Designing a nanobody against bacterial 3-dehydroquinate dehydratase

Target sequence: MKILVVNGPNLNLLGTREPEIYGTVSMEELKGMIAGRALQIGAEVEFFQSNQEGEIIDFIHRYRDADGMIINPAALTHTSFAIRDAISAVDMTAVEVHLSNIHSREEFRRISLIAPVCIGQISGFGIGSYFLGLEALVNHLGKGNTPGVGNV

Starting nanobody, numbered sequentially along the chain: EVQLVESGGGLVQPGGSLRLSCAASGRTGSDYIMAWFRQAPGQEREFVAGISQYFDLTLYADSVRGRFTNSRDNSKNTLYLQMNSLRAEDTAVYYCAALNGFNLDWGYILRNADYWGQGTLVTVSS

Structure prediction before any mutation:
């Protein structure tokens, strides 16, 4: 099972800015933690981070054969019809995640253009959002391993 | 209510090993994150290792990765920290913390832990 983990603008600086909002764990540390958990549950992960919308889109196209995707689009959450369309165009099974609770912040952060093409959104659990997203995505994809769960 | 009691600290030579224990009295369910922090004199408390039962995931600070092993015995409600290849820089008071929730970020755990132990002193000296 191959899962993409895609991080949008400025997430390369994770652990160094606004620790009250984004925490103290670096992106490199987070990638190691996600890879470790994925291996335990039988998934292989491909990581990507970019500050550029087009690079994220190209990555989604390139890895369209992946089984699913966890995406933290960062600020592009609120502005990118292009990422939304890329997810839809390749029929990517995706979970949107956020470190902070985007619904408790500025009014413009309460709308996600990405969420409508995802199977769900997990927001506000810090780096835990990624792990909750991984669990949700693998459960959704792994319907053959969990009798009776496919319609929940 | 949960009470955390650390034990196993002591004096050890560089290169030596110690095993710390954190016994939890009271209910700590699968939705707890359990962590070790340490504090050297004149320094801020720093993350060492953590474990989430919910995610079956173990976390390590870079300074201890490969040398320390964090584990949990659910039947005894006890968190363990096996410390190998100890260095003088590992000298500190070691604290156990518990957080009910899903946020594995050590800065968040430090600020928001529901329970702290009283600490156990580890001294690494020749």
């Amino acid at each position: 099972m191959k899962i993409l983990v895609v991080n949008g603008p400025n997430l390369n600086l994770l652990g160094t800015r606004e620790p009250e909002i984004y925490g103290t764990v670096s992106m490199e540390e987070l990638k190691g933690m996600i890879a470790g958990r994925a291996l335990q549950i039988g998934a292989e992960v491909e990581f990507f981070q970019s500050n550029q919308e087009g690079e994220i889109i190209d990555f989604i196209h390139r890895y369209r054969d992946a089984d699913g995707m966890i995406i933290n689009p960062a600020a592009l959450t609120h502005t990118s019809f292009a990422i939304r369309d890329a997810i839809s165009a390749v029929d990517m099974t995706a979970v949107e995640v956020h470190l902070s609770n985007i619904h408790s912040r500025e009014e413009f952060r309460r709308i996600s253009l990405i969420a409508p093409v995802c199977i769900g959104q997990i927001s506000g659990f810090g780096i835990g959002s990624y792990f909750l997203g991984l669990e949700a995505l693998v459960n959704h994809l792994g319907k053959g391993n969990t009798p009776g769960v496919g319609n929940v | 209510e949960v009470q955390l009691v650390e034990s196993g600290g002591g004096l050890v030579q560089p290169g030596g090993s110690l095993r710390l224990s954190c016994a939890a009295s009271g209910r700590t369910g699968s939705d707890y994150i359990m962590a070790w922090f340490r504090q050297a004199p004149g320094q801020e408390r720093e993350f060492v290792a953590g474990i989430s039962q919910y995610f079956d995931l173990t976390l390590y600070a870079d300074s201890v990765r490969g040398r320390f092993t964090n584990s949990r015995d659910n039947s005894k409600n006890t968190l363990y920290l096996q410390m190998n290849s100890l260095r003088a820089e590992d000298t500190a008071v070691y604290y156990c913390a518990a957080l009910n929730g899903f946020n594995l970020d050590w800065g968040y755990i430090l600020r928001n832990a529901d329970y702290w132990g009283q600490g156990t002193l580890v001294t690494v000296s020749s």

All structures and binding changes here are computed by a model, not measured.

Problem: The first step makes L57N/D105P in the starting nanobody, the initial parent sequence. Binder L57 rests against target F131, while D105 lies along target G23, T24 and V25, hydrogen bonding to the latter two. Is it true that these mutations would leave predicted binding unaffected?

Solution: No, predicted binding drops sharply, and the parent stays. No reliable pose emerges. Proline probably disrupts the hydrogen bonds, and asparagine may suit an aromatic neighbour poorly.

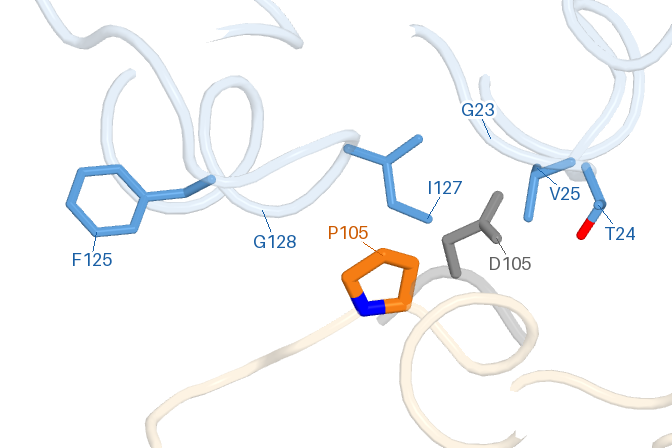
D105P overlaid on the parent's pose near target G23, T24 and V25, with the old side chain gray, the new one orange and target residues blue. In every panel, a dashed line is a polar contact in that particular model; the text follows the consensus of the predictions, so the two can differ.

Problem: Binder N103 contacts target F125, and W106 touches and hydrogen bonds to target T24. Any binding penalty expected from N103Q/W106Y?

Solution: Yes, a large predicted penalty, so both are dropped. The model cannot place this variant with confidence. Although both mutations are conservative, this CDR3 stretch may depend on exact side-chain shape.

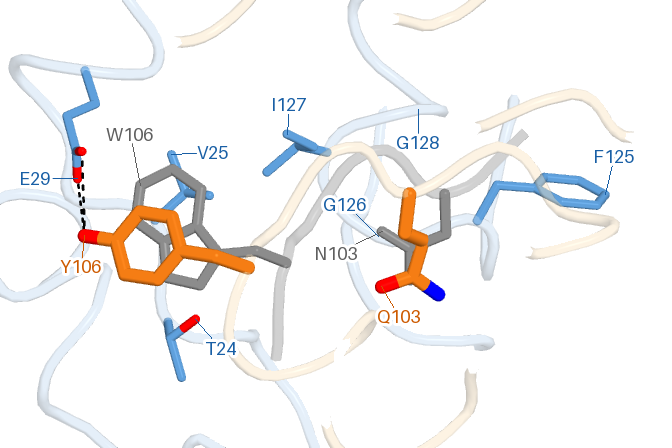
N103Q/W106Y near target T24, V25 and F125.

Problem: Binder L59 leans on target M33, and the G107 backbone hydrogen bonds to target T24. What does L59M/G107N do to modelled affinity?

Solution: It lowers modelled affinity, and the parent stands. The pose is uncertain, so contacts cannot explain the loss.

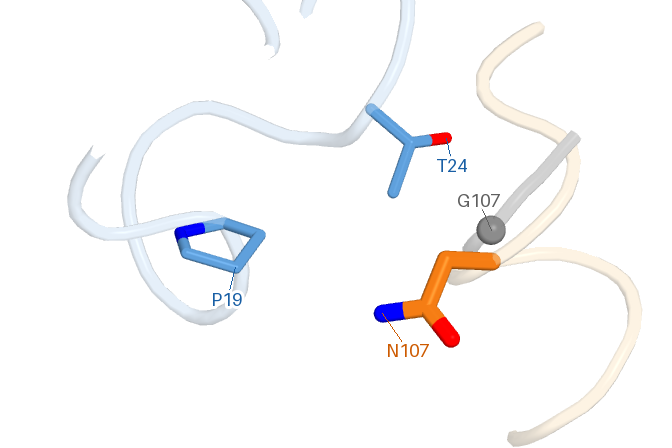
G107N beside target P19 and T24.

Problem: Binder F55 nestles against target F131, L132 and E135, with a backbone hydrogen bond to R37. Binder L57 also meets F131. What is your best estimate: does F55D/L57H strengthen, weaken or preserve binding?

Solution: It weakens binding greatly, by this estimate, and is discarded. There is no dependable pose. Aspartate plausibly strips cover from a hydrophobic patch while bringing negative charge near target E135; histidine may add to the cost.

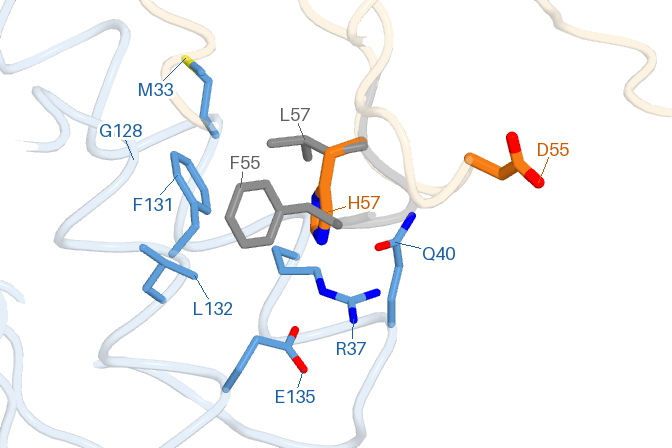
F55D/L57H overlaid on the parent's pose near target F131, L132 and E135.

Problem: Binder Y54 only grazes target L132, while F55 covers target F131, L132 and E135. Could you check whether Y54R/F55W gives the target a stronger predicted partner than the parent sequence?

Solution: Yes, a stronger predicted partner, which becomes the parent. R54 forms a salt bridge with target E135. W55 hydrogen bonds to that glutamate and contacts target R37, G128, F131 and L132. Together these gains apparently outweigh the loss of binder G107's hydrogen bond to target T24.

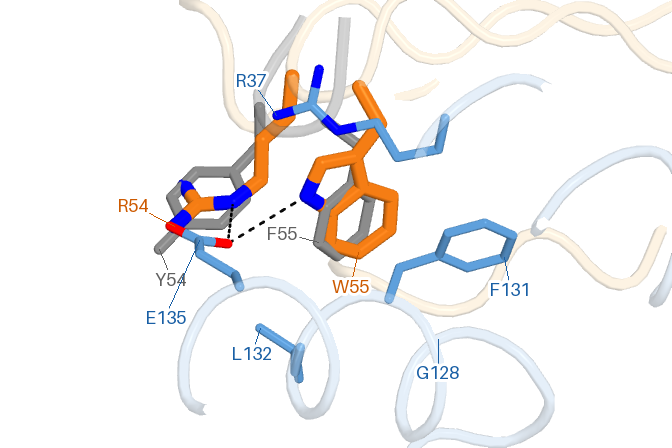
Y54R/F55W with target R37, F131, L132 and E135.

Problem: The binder's D56 backbone hydrogen bonds to target Q40, and G107 now just brushes target T24. Is it true that D56T/G107Q would leave computed binding unaffected?

Solution: No, computed binding drops, and neither is kept. T56 scarcely reaches target Q40, while Q107 touches target E20 and hydrogen bonds to its backbone. That new contact may not repay the lost Q40 bond or the loss of glycine's flexibility.

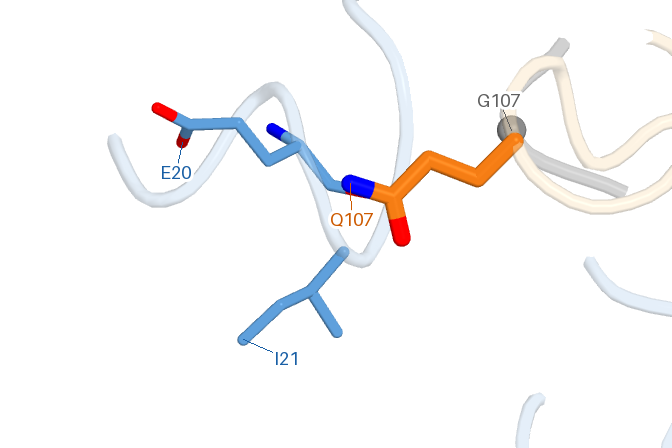
G107Q near target E20 and I21, with the parent overlaid on the new pose.

Problem: Binder D56 has its backbone bond to target Q40, and L57 sits against target R37 and F131. Any binding penalty expected from D56V/L57F?

Solution: Yes, a predicted penalty, so the parent remains. V56 keeps the backbone bond, and F57 contacts target M33 and F131 but not R37. The ring may fit less well than leucine, or position 56 may prefer a polar residue.

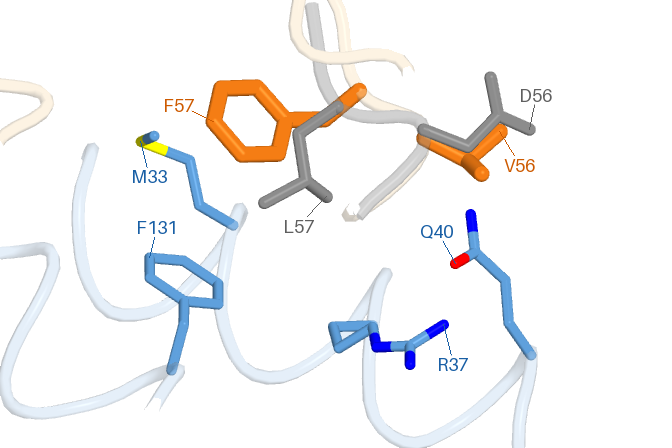
D56V/L57F with target M33, R37, Q40 and F131.

Problem: Binder R54 pairs with target E135, and L57 touches target R37 and F131. What does R54Q/L57A do to predicted affinity?

Solution: It lowers predicted affinity steeply and is rejected. Q54 merely skims target R37, A57 retains only F131, and binder W55 loses its hydrogen bond to E135. Losing both links to the glutamate, along with hydrophobic bulk, is the likely cause.

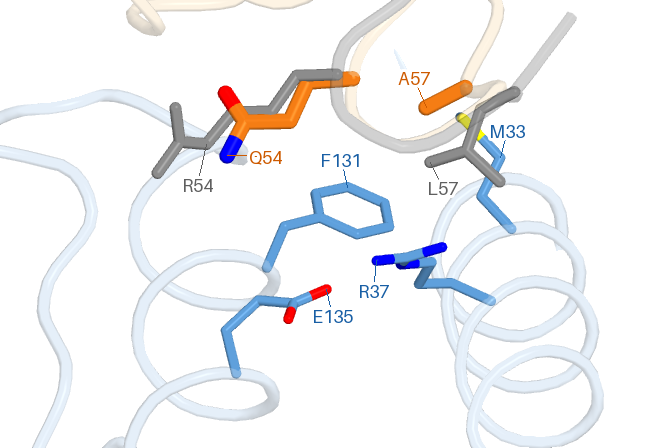
R54Q/L57A with target R37, F131 and E135.

Problem: Binder D56 bonds through its backbone to target Q40, and L57 meets target R37 and F131. Could you check whether D56N/L57I makes a stronger modelled partner than the parent sequence?

Solution: Yes, a stronger one in the model, and both carry forward. N56 keeps the Q40 bond, I57 adds target M33 to leucine's contacts, and binder G107 regains its bond to target T24. Isoleucine's branching may fit this patch better, though removing the neighbouring charge could also help.

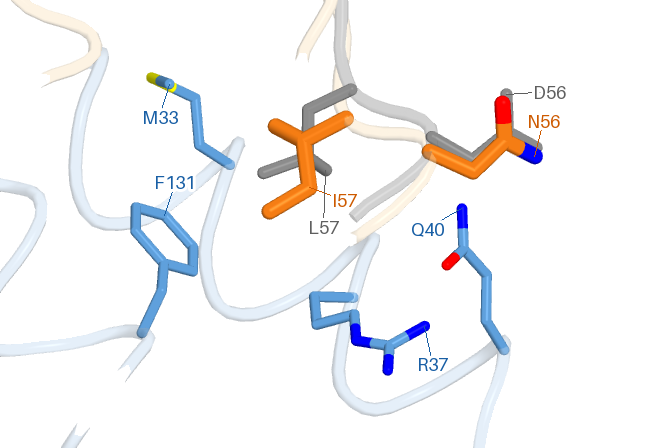
D56N/L57I with target M33, R37, Q40 and F131.

Problem: Binder L104 tucks against target M33, I127 and F131, and W106 touches and hydrogen bonds to target T24. Any binding penalty expected from L104Y/W106Q?

Solution: Yes, a heavy predicted penalty, leaving the parent in place. No trustworthy pose results. Tyrosine may be too large and polar for leucine's site, and glutamine lacks tryptophan's broad surface.

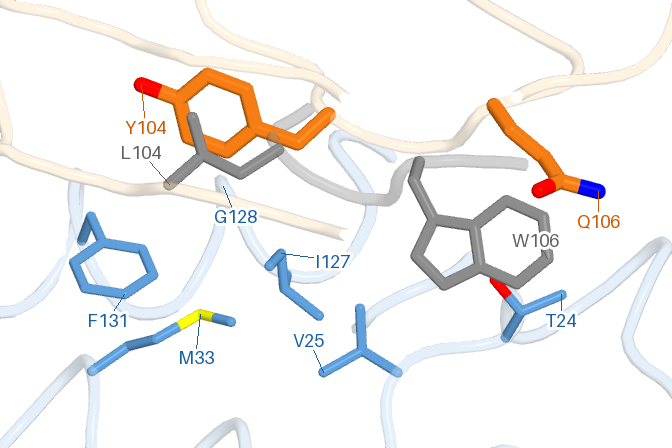
L104Y/W106Q near target T24, M33, I127 and F131.

Problem: Binder N100 has no consistent target contact, and R111 lightly brushes target P19 and E20. What does N100R/R111L do to computed affinity?

Solution: It raises computed affinity, giving a new parent sequence. Neither new residue steadily touches the target, so direct contacts do not explain the gain. Binder W106 gains a hydrogen bond to the target's T24 backbone, while W55 loses a backbone bond to target R37. An indirect effect on loop shape is possible.

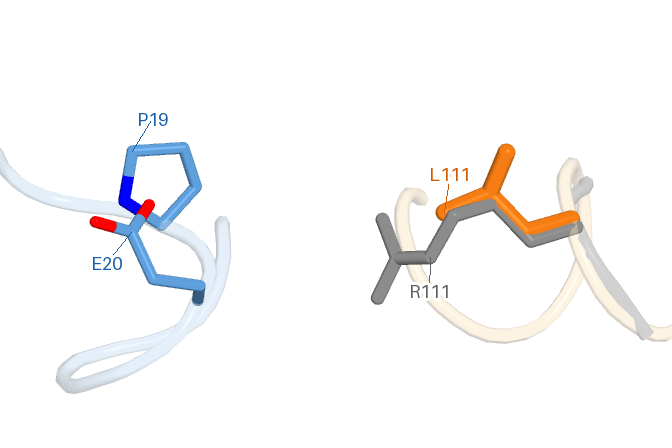
R111L near target P19 and E20.

Problem: Binder R54 makes the salt bridge to target E135, and F102 lies against target F125 and L132. By your best estimate, does R54Y/F102G strengthen, weaken or preserve binding?

Solution: It weakens binding severely, by this estimate, and is set aside. The binder's placement becomes unclear. Removing a charge pair and an aromatic contact together probably costs too much.

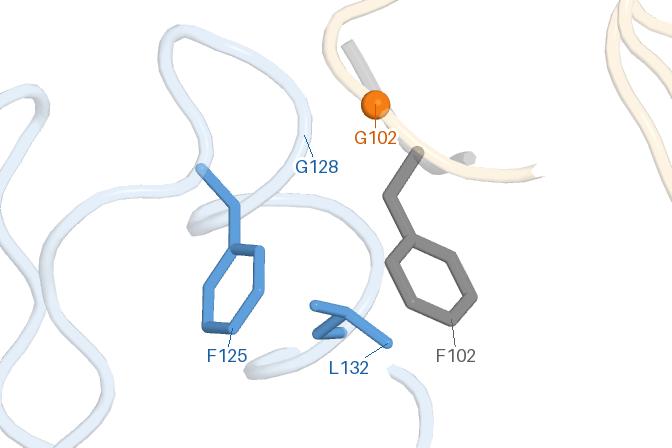
F102G overlaid on the parent's pose near target F125, G128 and L132.

Problem: Binder W55 contacts target R37, F131 and L132 and hydrogen bonds to E135. Binder I57 touches target M33, R37 and F131. Is it true that W55Y/I57Y would leave modelled binding unaffected?

Solution: No, modelled binding falls a long way, and the parent is retained. Without a credible pose the reason is tentative: tyrosine may crowd position 57 and fail to reproduce tryptophan's geometry at 55.

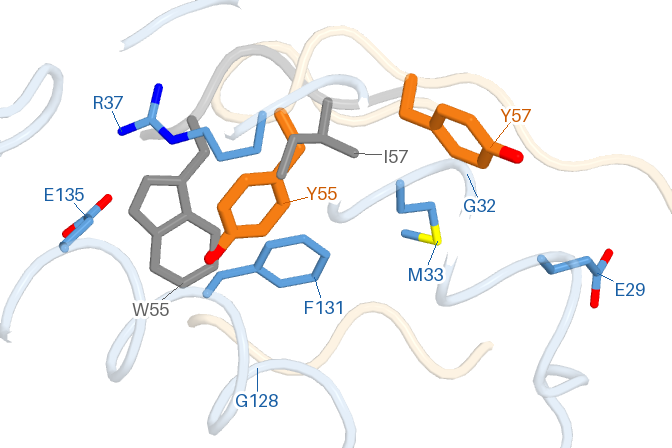
W55Y/I57Y near target M33, R37, F131 and E135.

Problem: Binder W55 covers target R37, F131 and L132 and bonds to E135, while the N56 backbone bonds to target Q40. Any binding penalty expected from W55F/N56D?

Solution: Yes, a predicted penalty, so these reversions are not adopted. D56 keeps the Q40 bond, and binder N103 picks up target G126. F55 contacts target F131 and L132 and makes a backbone bond to R37, but its ring cannot hydrogen bond to E135. That loss may matter, as may the restored charge.

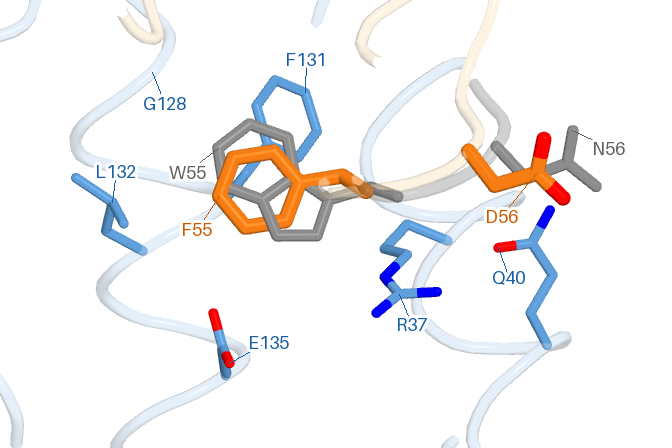
W55F/N56D with target R37, Q40, F131 and E135.

Problem: Binder R54 and W55 both engage target E135, through a salt bridge and a hydrogen bond respectively. Could you check whether R54N/W55F gives a stronger predicted partner than the parent sequence?

Solution: No, a much weaker predicted partner, so the parent holds. N54 hardly reaches target R37, and F55 touches target F131, L132 and E135 without hydrogen bonding. Binder N56 gains contact with target Q40, and W106 a hydrogen bond to T24, apparently too little compensation. The larger loss than in the previous step, which shares W55F, suggests that the salt bridge matters.

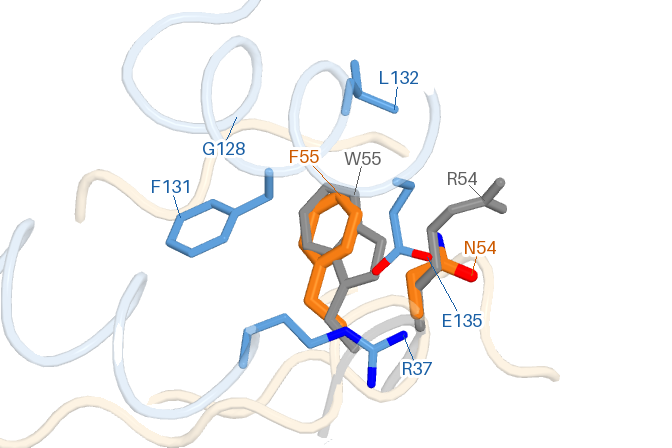
R54N/W55F with target R37, F131, L132 and E135.

The best design carries Y54R/F55W/D56N/L57I/N100R/R111L. Its interface is confidently modelled, and it is predicted to bind far better than the start.

Final sequence: EVQLVESGGGLVQPGGSLRLSCAASGRTGSDYIMAWFRQAPGQEREFVAGISQRWNITLYADSVRGRFTNSRDNSKNTLYLQMNSLRAEDTAVYYCAALRGFNLDWGYILLNADYWGQGTLVTVSS

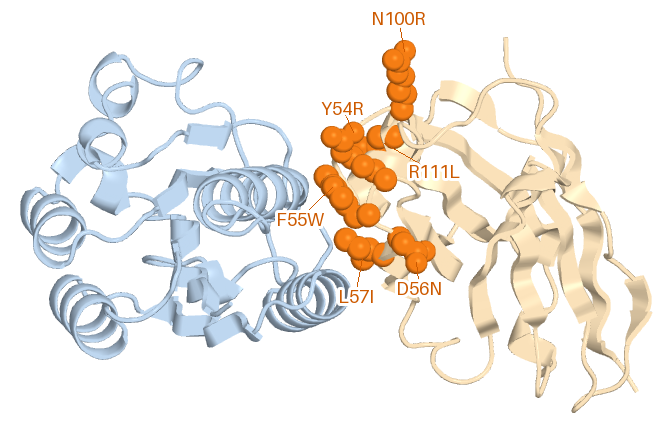
The final complex, with the target pale blue, the binder pale orange and side chains that differ from the start as orange spheres.

The predictions favor a binder that covers the target's hydrophobic helical surface and engages E135 beside it. In CDR2, that means a positive arginine at 54, tryptophan at 55 for both packing and hydrogen bonding, asparagine at 56 with its backbone bond to target Q40, and a branched aliphatic residue at 57. Nearby, binder L59 contacts target E29 and M33, and framework R65 forms a salt bridge with E29.

In CDR3, they favor keeping hydrophobic F102 and L104 against target F125, L132, I127 and F131, with N103 beside F125, and preserving the hydrogen bonds from binder D105, W106 and G107 to the target loop around T24. R100 and L111 accompany a gain without steady contacts. Variants fare worse with a neutral residue at 54, a small, polar or aromatic one at 57, or replacements within 102 to 107. Because every step pairs two mutations, each single-position preference remains an inference.